# Mutating a nanobody against Arabidopsis ATR3

The target is NADPH-dependent diflavin oxidoreductase 1 (ATR3) from Arabidopsis thaliana.

Target sequence: KPDCFLKMTRNEVLTKAESTKDVRHFEFQFVSSTIEYEVGDVVELLPSQNSSVVDAFIERCGLDPESFITVGPRETENSSFSEEMITQIPIKLKTFVELTMDVTSASPRRYFFEIMSFYATAEHEKERLQYFASPEGRDDLYNYNQKERRSILEVLEDFPSVQIPFDWLVQLVPPLKPRAFSISSSPLAHPAAVHLTVSIVSWITPYKRTRKGLCSSWLASLAPEQEVNIPVWFHKGSLPAPSQSLP

Starting nanobody, numbered sequentially: QVQLQESGGGLVQPGGSLRLSCAASGFTFDDYAMHWVRQAPGEGREWVSDISYSGGRTYYADSVKGRFTIARDNVKNTLYLLMDSLKSDDTAVYYCAKEGDYWDSPYGFDSWGQGTQVTVSS

A model of the two together, with the target as the first chain:
């Protein structure tokens, strides 16, 4: 459950048009309620995934986006301690994928490839997947998958005979996670606002594919006049960070 | 809990050599690619090198190619960086980093060590 919601009020490019970097200044206002924070605190924002990519994933997997599903813990019958509405109330499959499964900015793990091999009907695909899952193929899997930053959808498209049941996809696709940013505003100077300085992440992979960071590119695509309420969580600036570049 | 602990840094003269080590625990070490990243004073972090799961594939930043060698020992759960022909520009804190599943940045790290200082000065 988010701490509160923010809405964007400003999206300003800070870098020159000829620069290879794209750095933005974003301003947000609290929606309905405010959270006290200090300079240097961290806010996590839950990004929105591109709807057309989600649609492509659902279609590739042979699923009906309008069907209703009930999701519970698969691995033990008694391990579900969440009696929240998601596990007890049916939701549309498309809505579940959009909110909980990262189909756009995460790469599958080796076990995903092993499971794919069981559901491949083309022999050459099965053999390649078995190779990737084997000790002998692990370094080649790294080059194919993680170094190239392939998404789940891209992997599935490379192995068209594979049809994985949705129950497996729920277990194996990485969950959609909020992304953390250091807050650049002072609540003394801007008492009802949150400001962020964000580098828009983009790079070219070894095989010349352009990749973009999910959350940064999504934020860059928002217009201040849009009434998009962004779910957020606030944390003290003492969080251990994989990134040390965000003040 | 994932723990990464770097060691082997120190003061060295230009042209000298050092071997950095990173002891890893709290995860299945050989299931993850590992990285070295450095940060010079007043600068952002710079990716240095990475190594595949079994060690058969290695990659280097242009600034260190031919001088640095990344290696791993999956029996001892240890990552290494062998640094030769060191230059003053190599002065930095060196961090061991574990690759994660999410790539909101080019390298997608989910865990870091505390770092070890390397200082190259005459």
């Amino acid at each position: 459950k988010p701490d509160c919601f923010l809405k964007m009020t400003r999206n300003e490019v800070l870098t020159k048009a000829e620069s290879t970097k794209d750095v933005r200044h974003f301003e947000f206002q609290f929606v309905s309620s405010t959270i006290e924070y200090e300079v240097g605190d961290v806010v996590e924002l839950l990004p929105s995934q591109n709807s057309s990519v989600v649609d492509a994933f659902i279609e590739r997997c042979g699923l009906d986006p309008e069907s209703f599903i009930t999701v519970g813990p698969r691995e033990t019958e008694n391990s579900s301690f969440s009696e929240e509405m998601i596990t007890q109330i049916p939701i549309k499959l498309k809505t579940f994928v959009e909110l909980t499964m990262d189909v756009t900015s995460a790469s599958p793990r080796r076990y995903f490839f092993e499971i794919m091999s069981f559901y491949a009907t083309a022999e050459h695909e099965k053999e390649r997947l078995q190779y990737f899952a084997s000790p002998e193929g692990r370094d080649d899997l790294y080059n194919y998958n993680q170094k190239e930053r392939r998404s789940i959808l891209e992997v599935l498209e490379d192995f068209p005979s594979v049809q994985i049941p949705f129950d497996w996809l729920v277990q194996l696709v990485p969950p959609l996670k909020p992304r953390a940013f250091s807050i650049s505003s002072s609540p003394l100077a801007h008492p009802a606002a949150v400001h962020l300085t964000v580098s828009i992440v983009s790079w070219i992979t070894p095989y010349k594919r352009t990749r973009k960071g999910l959350c940064s590119s999504w934020l860059a695509s928002l217009a201040p006049e849009q009434e998009v309420n962004i779910p957020v969580w606030f944390h003290k600036g003492s969080l251990p960070a994989p990134s040390q570049s965000l003040p | 809990q994932v723990q990464l602990q770097e060691s082997g840094g120190g003061l060295v003269q230009p042209g000298g050599s050092l071997r950095l080590s990173c002891a890893a625990s709290g995860f299945t070490f050989d299931d993850y690619a590992m990285h070295w990243v450095r940060q010079a004073p007043g600068e952002g972090r710079e990716w240095v090198s990475d190594i595949s799961y079994s060690g058969g594939r290695t990659y280097y930043a242009d600034s260190v190619k031919g001088r640095f060698t990344i290696a791993r020992d999956n029996v001892k759960n240890t990552l290494y960086l062998l640094m030769d022909s060191l230059k003053s520009d190599d002065t930095a804190v060196y961090y061991c980093a574990k690759e994660g599943d999410y790539w909101d940045s080019p390298y997608g790290f989910d865990s870091w060590g505390q770092g070890t200082q390397v200082t190259v000065s005459s």

All structures and binding outcomes here are computed predictions, not measurements.

## Candidate 1: S to T at position 105

In the nanobody's CDR3, S105 only grazes the target's V201 and W203. Mutating it to threonine leaves predicted binding about the same.

T105 rests against the target's Q244 and hydrogen-bonds to it, but the binder's D31 and E99 lose bonds to target residues R138 and Y142. These changes may cancel, and the starting design remains the parent sequence.

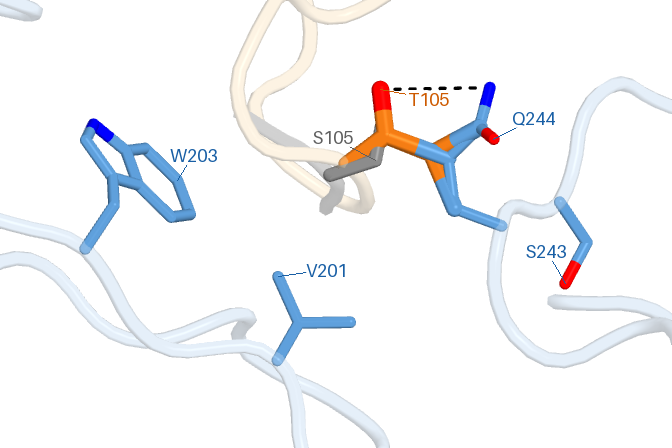
S to T at position 105 near target V201, W203 and Q244, with the old side chain gray, the new one orange and target residues blue. Only one of the repeated predictions is pictured each time, with dashes for its possible hydrogen bonds; only those that persist from model to model count as bonds in the text.

## Candidate 2: D to E at position 30, K to R at 98, S to T at 105

The same threonine now comes with mutations of D30 in CDR1, which forms a salt bridge with the target's R138, and K98 in CDR3, which has no stable target contact. The candidate ranks about level with the parent sequence and is set aside.

E30 keeps a backbone hydrogen bond to R138 but loses the salt bridge, so preserving a charge need not preserve its pairing. R98 and T105 contribute little direct contact.

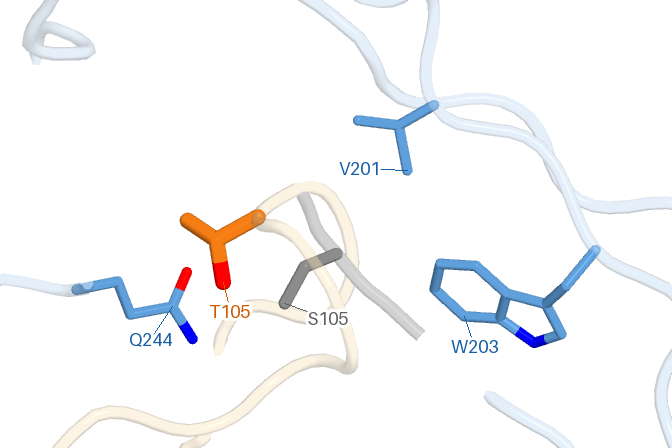
S to T at position 105, with target V201, W203 and Q244.

## Candidate 3: D to E at position 30, Y to W at 53

Y53 in CDR2 lies against the target's R138 and Y142 and bonds through its backbone to D139, while the binder's D30 pairs with R138. With both mutated, predicted affinity falls, and the parent sequence stays.

W53 contacts the target's L141, Y142 and Q146, leaving R138, and E30 again lacks the salt bridge. Binder positions 53 and 54 lose their backbone bonds to D139, although S54 gains another hydrogen bond to it. The larger ring may displace CDR2, but it is not tested alone.

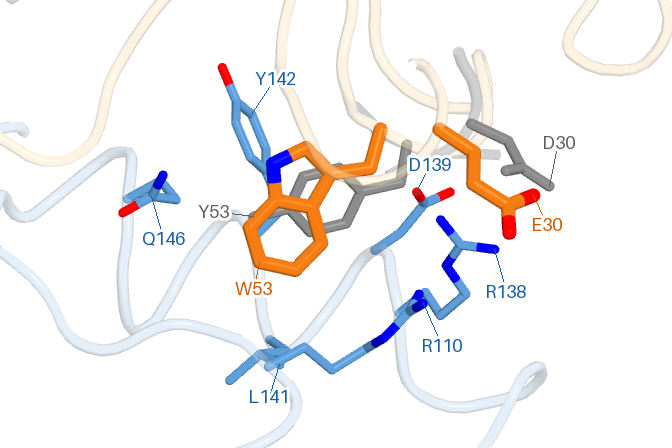
Y to W at position 53 and D to E at position 30, with target residues including R138, D139 and Y142.

## Candidate 4: S to Y at position 52, F to W at 109

S52 in CDR2 hydrogen-bonds to the target's D139 and touches Y142, whereas F109 in CDR3 makes no lasting contact. Enlarging both is predicted to strengthen binding, and this candidate becomes the parent sequence.

Y52 spreads across the target's helical residues D139, Y142 and N143, hydrogen-bonding to the last. That coverage may outweigh the bonds that the binder's D50 loses to target Y142 and K147. W109 finds no steady partner, but an indirect contribution remains possible.

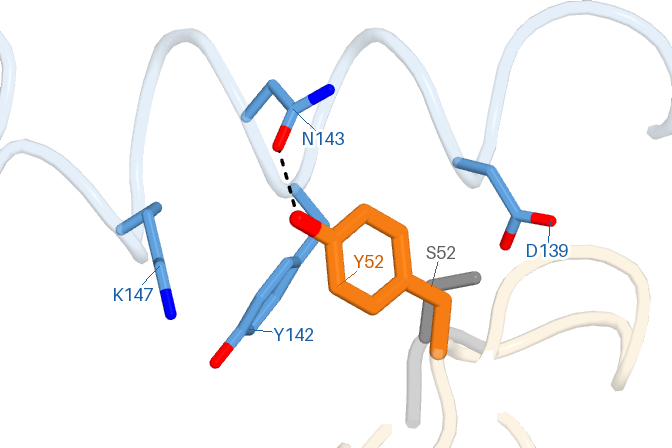
S to Y at position 52, with target D139, Y142, N143 and K147.

## Candidate 5: D to E at position 30, W to F at 109

This pair lengthens D30, the salt-bridge partner of the target's R138, and reverts W109, which has no regular contact. There is no clear predicted gain or loss, so neither mutation is kept.

E30 trades the salt bridge for a backbone hydrogen bond, while F109 reaches the target's Q244 and L246. The result hints that Y52 matters more than W109 in this background, although the mutation at 30 clouds the comparison.

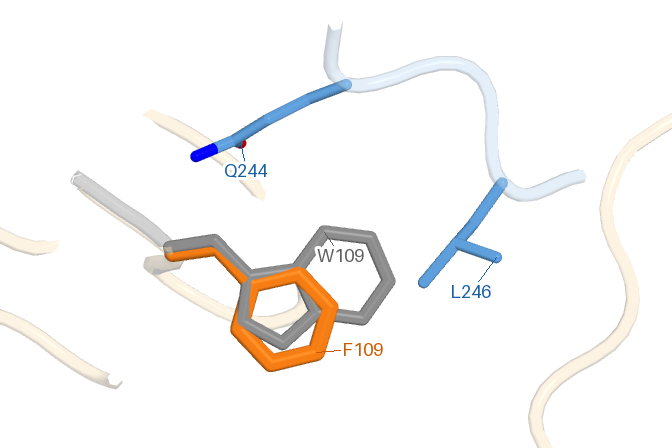
W to F at position 109, with target Q244 and L246.

## Candidate 6: G to R at position 56, P to F at 106

G56 in CDR2 brushes the target's D139. P106 in CDR3 sits against target W203 and makes a backbone hydrogen bond to R149. Replacing both brings a slight predicted loss, and the parent sequence stands.

F106 keeps those contacts and adds the target's P247, but R56 forms no salt bridge with D139. Glycine's freedom and proline's rigidity both shape loops, so losing either could carry a cost that the contacts do not show.

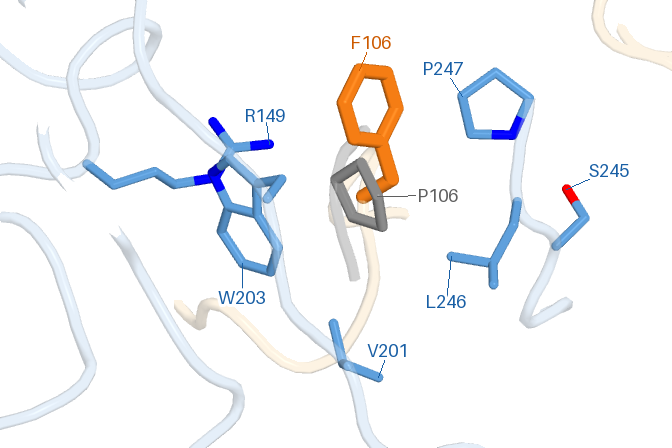
P to F at position 106, with target residues including R149, W203 and P247.

## Candidate 7: D to E at position 50

In the parent sequence, D50 of CDR2 scarcely reaches the target's K147. Predicted affinity holds about steady with glutamate, which is not adopted here.

The longer acid forms a salt bridge with K147 and a hydrogen bond to target Y142. Meanwhile, the binder's D31 loses its salt bridge to target R138, which may offset the new bonds.

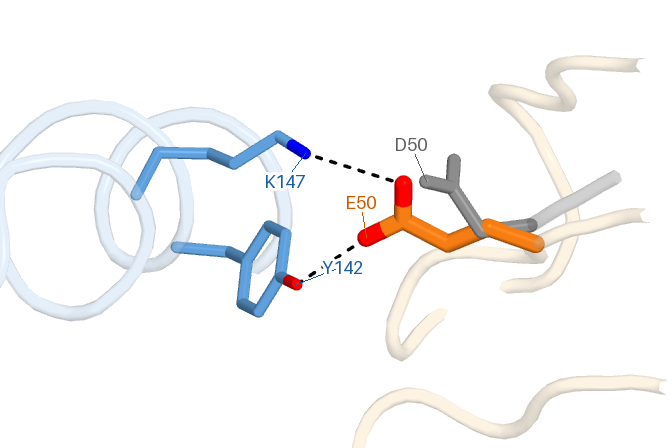
D to E at position 50, with target Y142 and K147.

## Candidate 8: D to E at positions 30 and 50, Y to S at 52, D to N at 101

D101 in CDR3 forms a salt bridge with the target's R109 and pairs backbone to backbone with S107. At the other mutated sites, D30 pairs with target R138, D50 grazes K147, and Y52 covers D139, Y142 and N143. The combination ranks slightly higher and becomes the parent sequence.

N101 gives up the salt bridge but adds a hydrogen bond to the S107 backbone, plausibly because an amide can donate as well as accept. E50 bonds to Y142 and K147, S52 regains its bond to D139, and E30 nearly loses touch with R138. No single mutation can be credited.

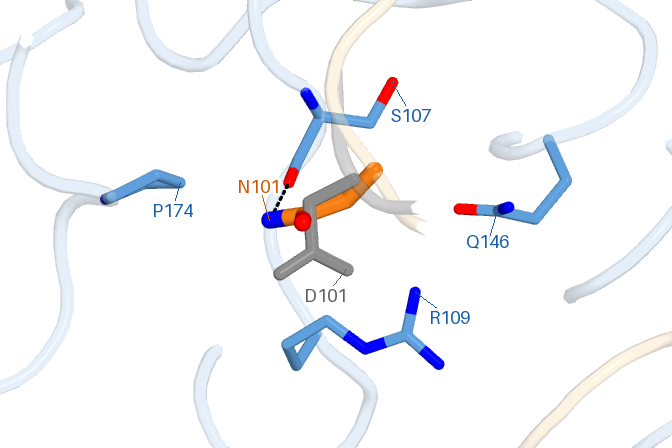
D to N at position 101, with target S107, R109, Q146 and P174.

## Candidate 9: S to T at position 105, G to D at 108

Within CDR3, S105 lightly touches the target's V201, W203, L246 and P247, and G108 has no steady partner. Mutating both makes little difference to the ranking, and the parent sequence is retained.

T105 hydrogen-bonds to the target's Q244, which D108 just reaches. As in candidate 1, contact with this stretch near the end of the target chain seems to be worth little.

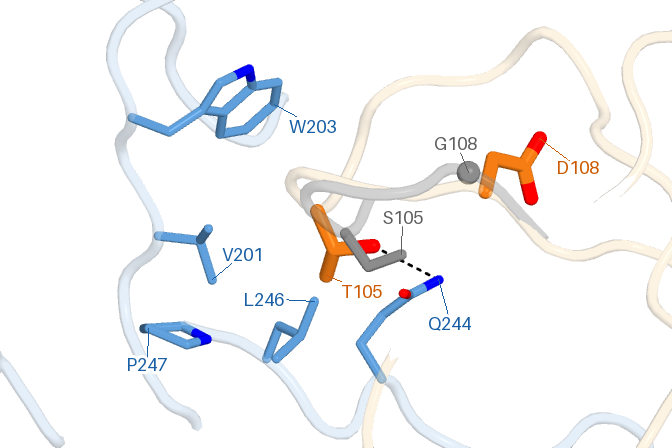
S to T at position 105 and G to D at position 108, with target residues including W203 and Q244.

## Candidate 10: E to D at position 50, W to F at 109

The binder's E50 bonds to the target's Y142 and K147, while W109 has no persistent contact. Restoring both starting residues is predicted to weaken binding, so E50 and W109 stay.

D50 makes the same kinds of bond, and F109 also lacks a stable partner. The contacts do not explain this loss.

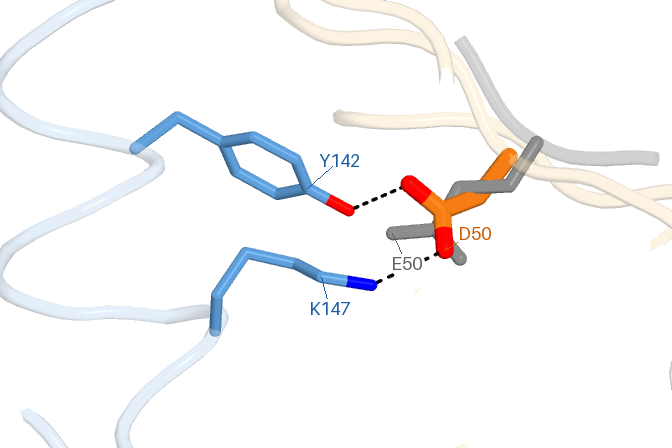
E to D at position 50, with target Y142 and K147.

## Candidate 11: K to R at position 98, S to T at 105

These mutations replace K98, which has no steady target contact, and S105, which skims the patch around the target's W203. Predicted binding is essentially unchanged, and the parent sequence carries on.

R98 stays without a partner, and T105 again bonds to target Q244. The binder's E99 recovers a hydrogen bond to target Y142, apparently too little to shift the ranking.

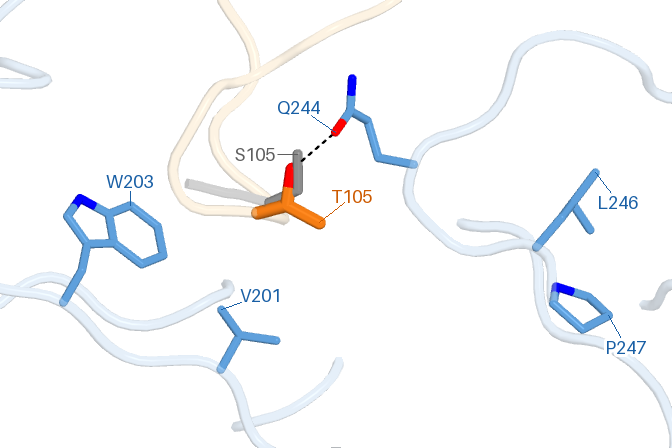
S to T at position 105, with target residues including V201, W203 and Q244.

## Candidate 12: E to D at position 50, G to D at 108, W to F at 109

The two reversions of candidate 10 are joined by aspartate at 108. Of the old residues, only E50 holds the target steadily, through Y142 and K147. This candidate roughly ties with the parent sequence and does not replace it.

D50 keeps both bonds, F109 brushes target P242, and D108 has no stable contact. Since only D108 separates this sequence from candidate 10, it appears to compensate for the reversions, perhaps through the shape of CDR3.

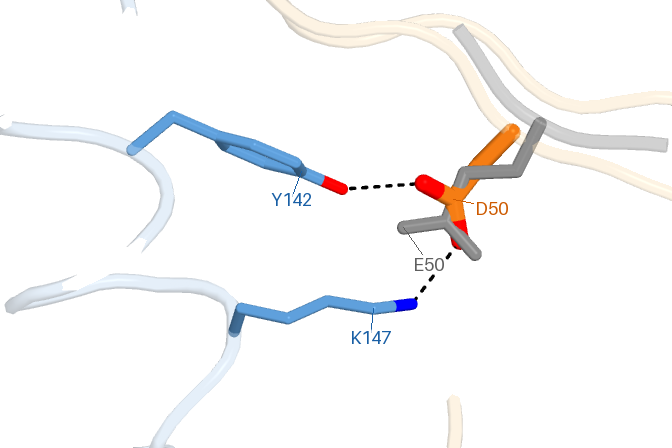
E to D at position 50, beside target Y142 and K147.

## Candidate 13: K to R at position 98, S to T at 105, G to D at 108

Three CDR3 mutations now come together. K98 and G108 lack steady contacts, and S105 has only glancing ones around the target's W203. The result is a slight predicted gain, and all three enter the parent sequence.

None of the new side chains engages the target firmly. Elsewhere, the binder's E99 bonds to target Y142, and its D110 gains a salt bridge with target R109. Because the pairs in candidates 9 and 11 are neutral, the three may act jointly to position the loop.

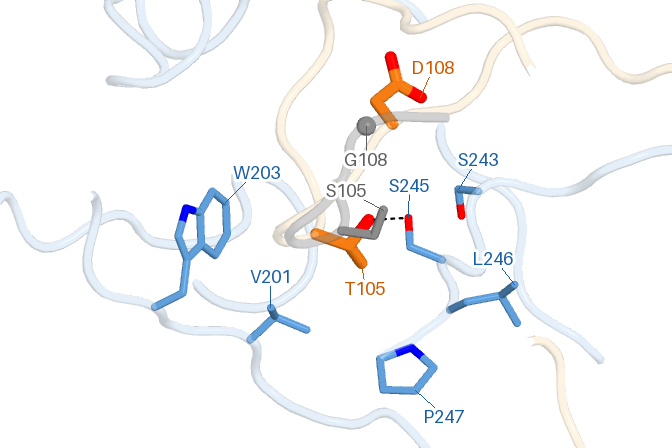
S to T at position 105 and G to D at position 108, with target residues including V201, W203 and L246.

## Candidate 14: Y to H at position 59, E to L at 99

Y59 in CDR2 hydrogen-bonds to the target's N143 and leans on K147. E99 in CDR3 hydrogen-bonds to target Y142 and Q146. The double mutant ranks lower and is discarded.

H59 retains only a faint contact with K147. L99 touches Q146, but its side chain cannot form hydrogen bonds. The salt bridge from binder D110 to target R109 also disappears. Lost polar contacts are the likely cause, though the two mutations cannot be separated.

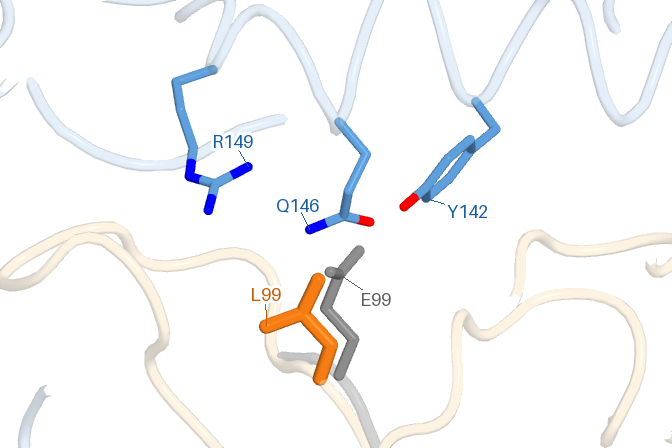
E to L at position 99, with target Y142, Q146 and R149.

## The final design and what the target favors

Candidate 13 is the best design, ranking far higher than the start in predicted binding. It carries D to E at positions 30 and 50, K to R at 98, D to N at 101, S to T at 105, G to D at 108 and F to W at 109.

Final sequence: QVQLQESGGGLVQPGGSLRLSCAASGFTFEDYAMHWVRQAPGEGREWVSEISYSGGRTYYADSVKGRFTIARDNVKNTLYLLMDSLKSDDTAVYYCAREGNYWDTPYDWDSWGQGTQVTVSS

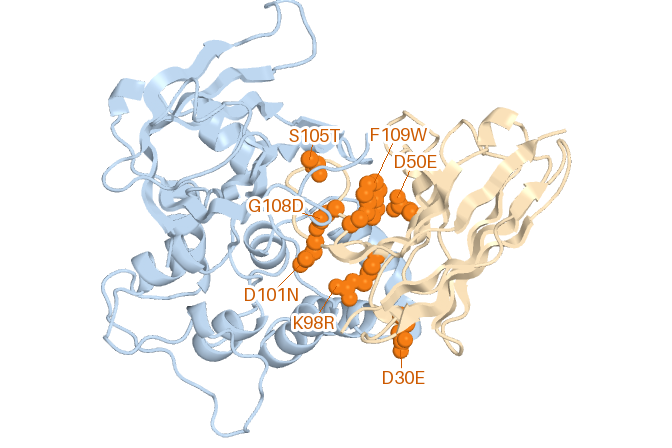
The final complex, with the target pale blue, the binder pale orange and side chains that differ from the start as orange spheres.

Along the target's helical stretch from R138 to K147, the predictions favor acids and hydrogen-bonding side chains. The binder's D31 pairs with R138, E50 with K147, E99 with Y142 and Q146, and Y59 with N143. The CDR2 backbone holds target D139, Y53 lies against R138 and Y142, and binder position 52 accepts serine or tyrosine.

CDR3 supplies most of the remaining interface. N101 bonds to target S107, the aromatic Y102 and W103 lie against target P175 and W203 respectively, and the acidic D104 and D110 pair with target R179 and R109. Those four aromatic and acidic residues are never varied, so their value is inferred from contacts alone. The predictions also favor keeping E50 with W109 and, slightly, combining R98, T105 and D108.

The combinations to avoid, on these predictions, are W53 with E30, H59 with L99 and, more mildly, R56 with F106. Extra contacts around the target's Q244 bring no evident predicted gain.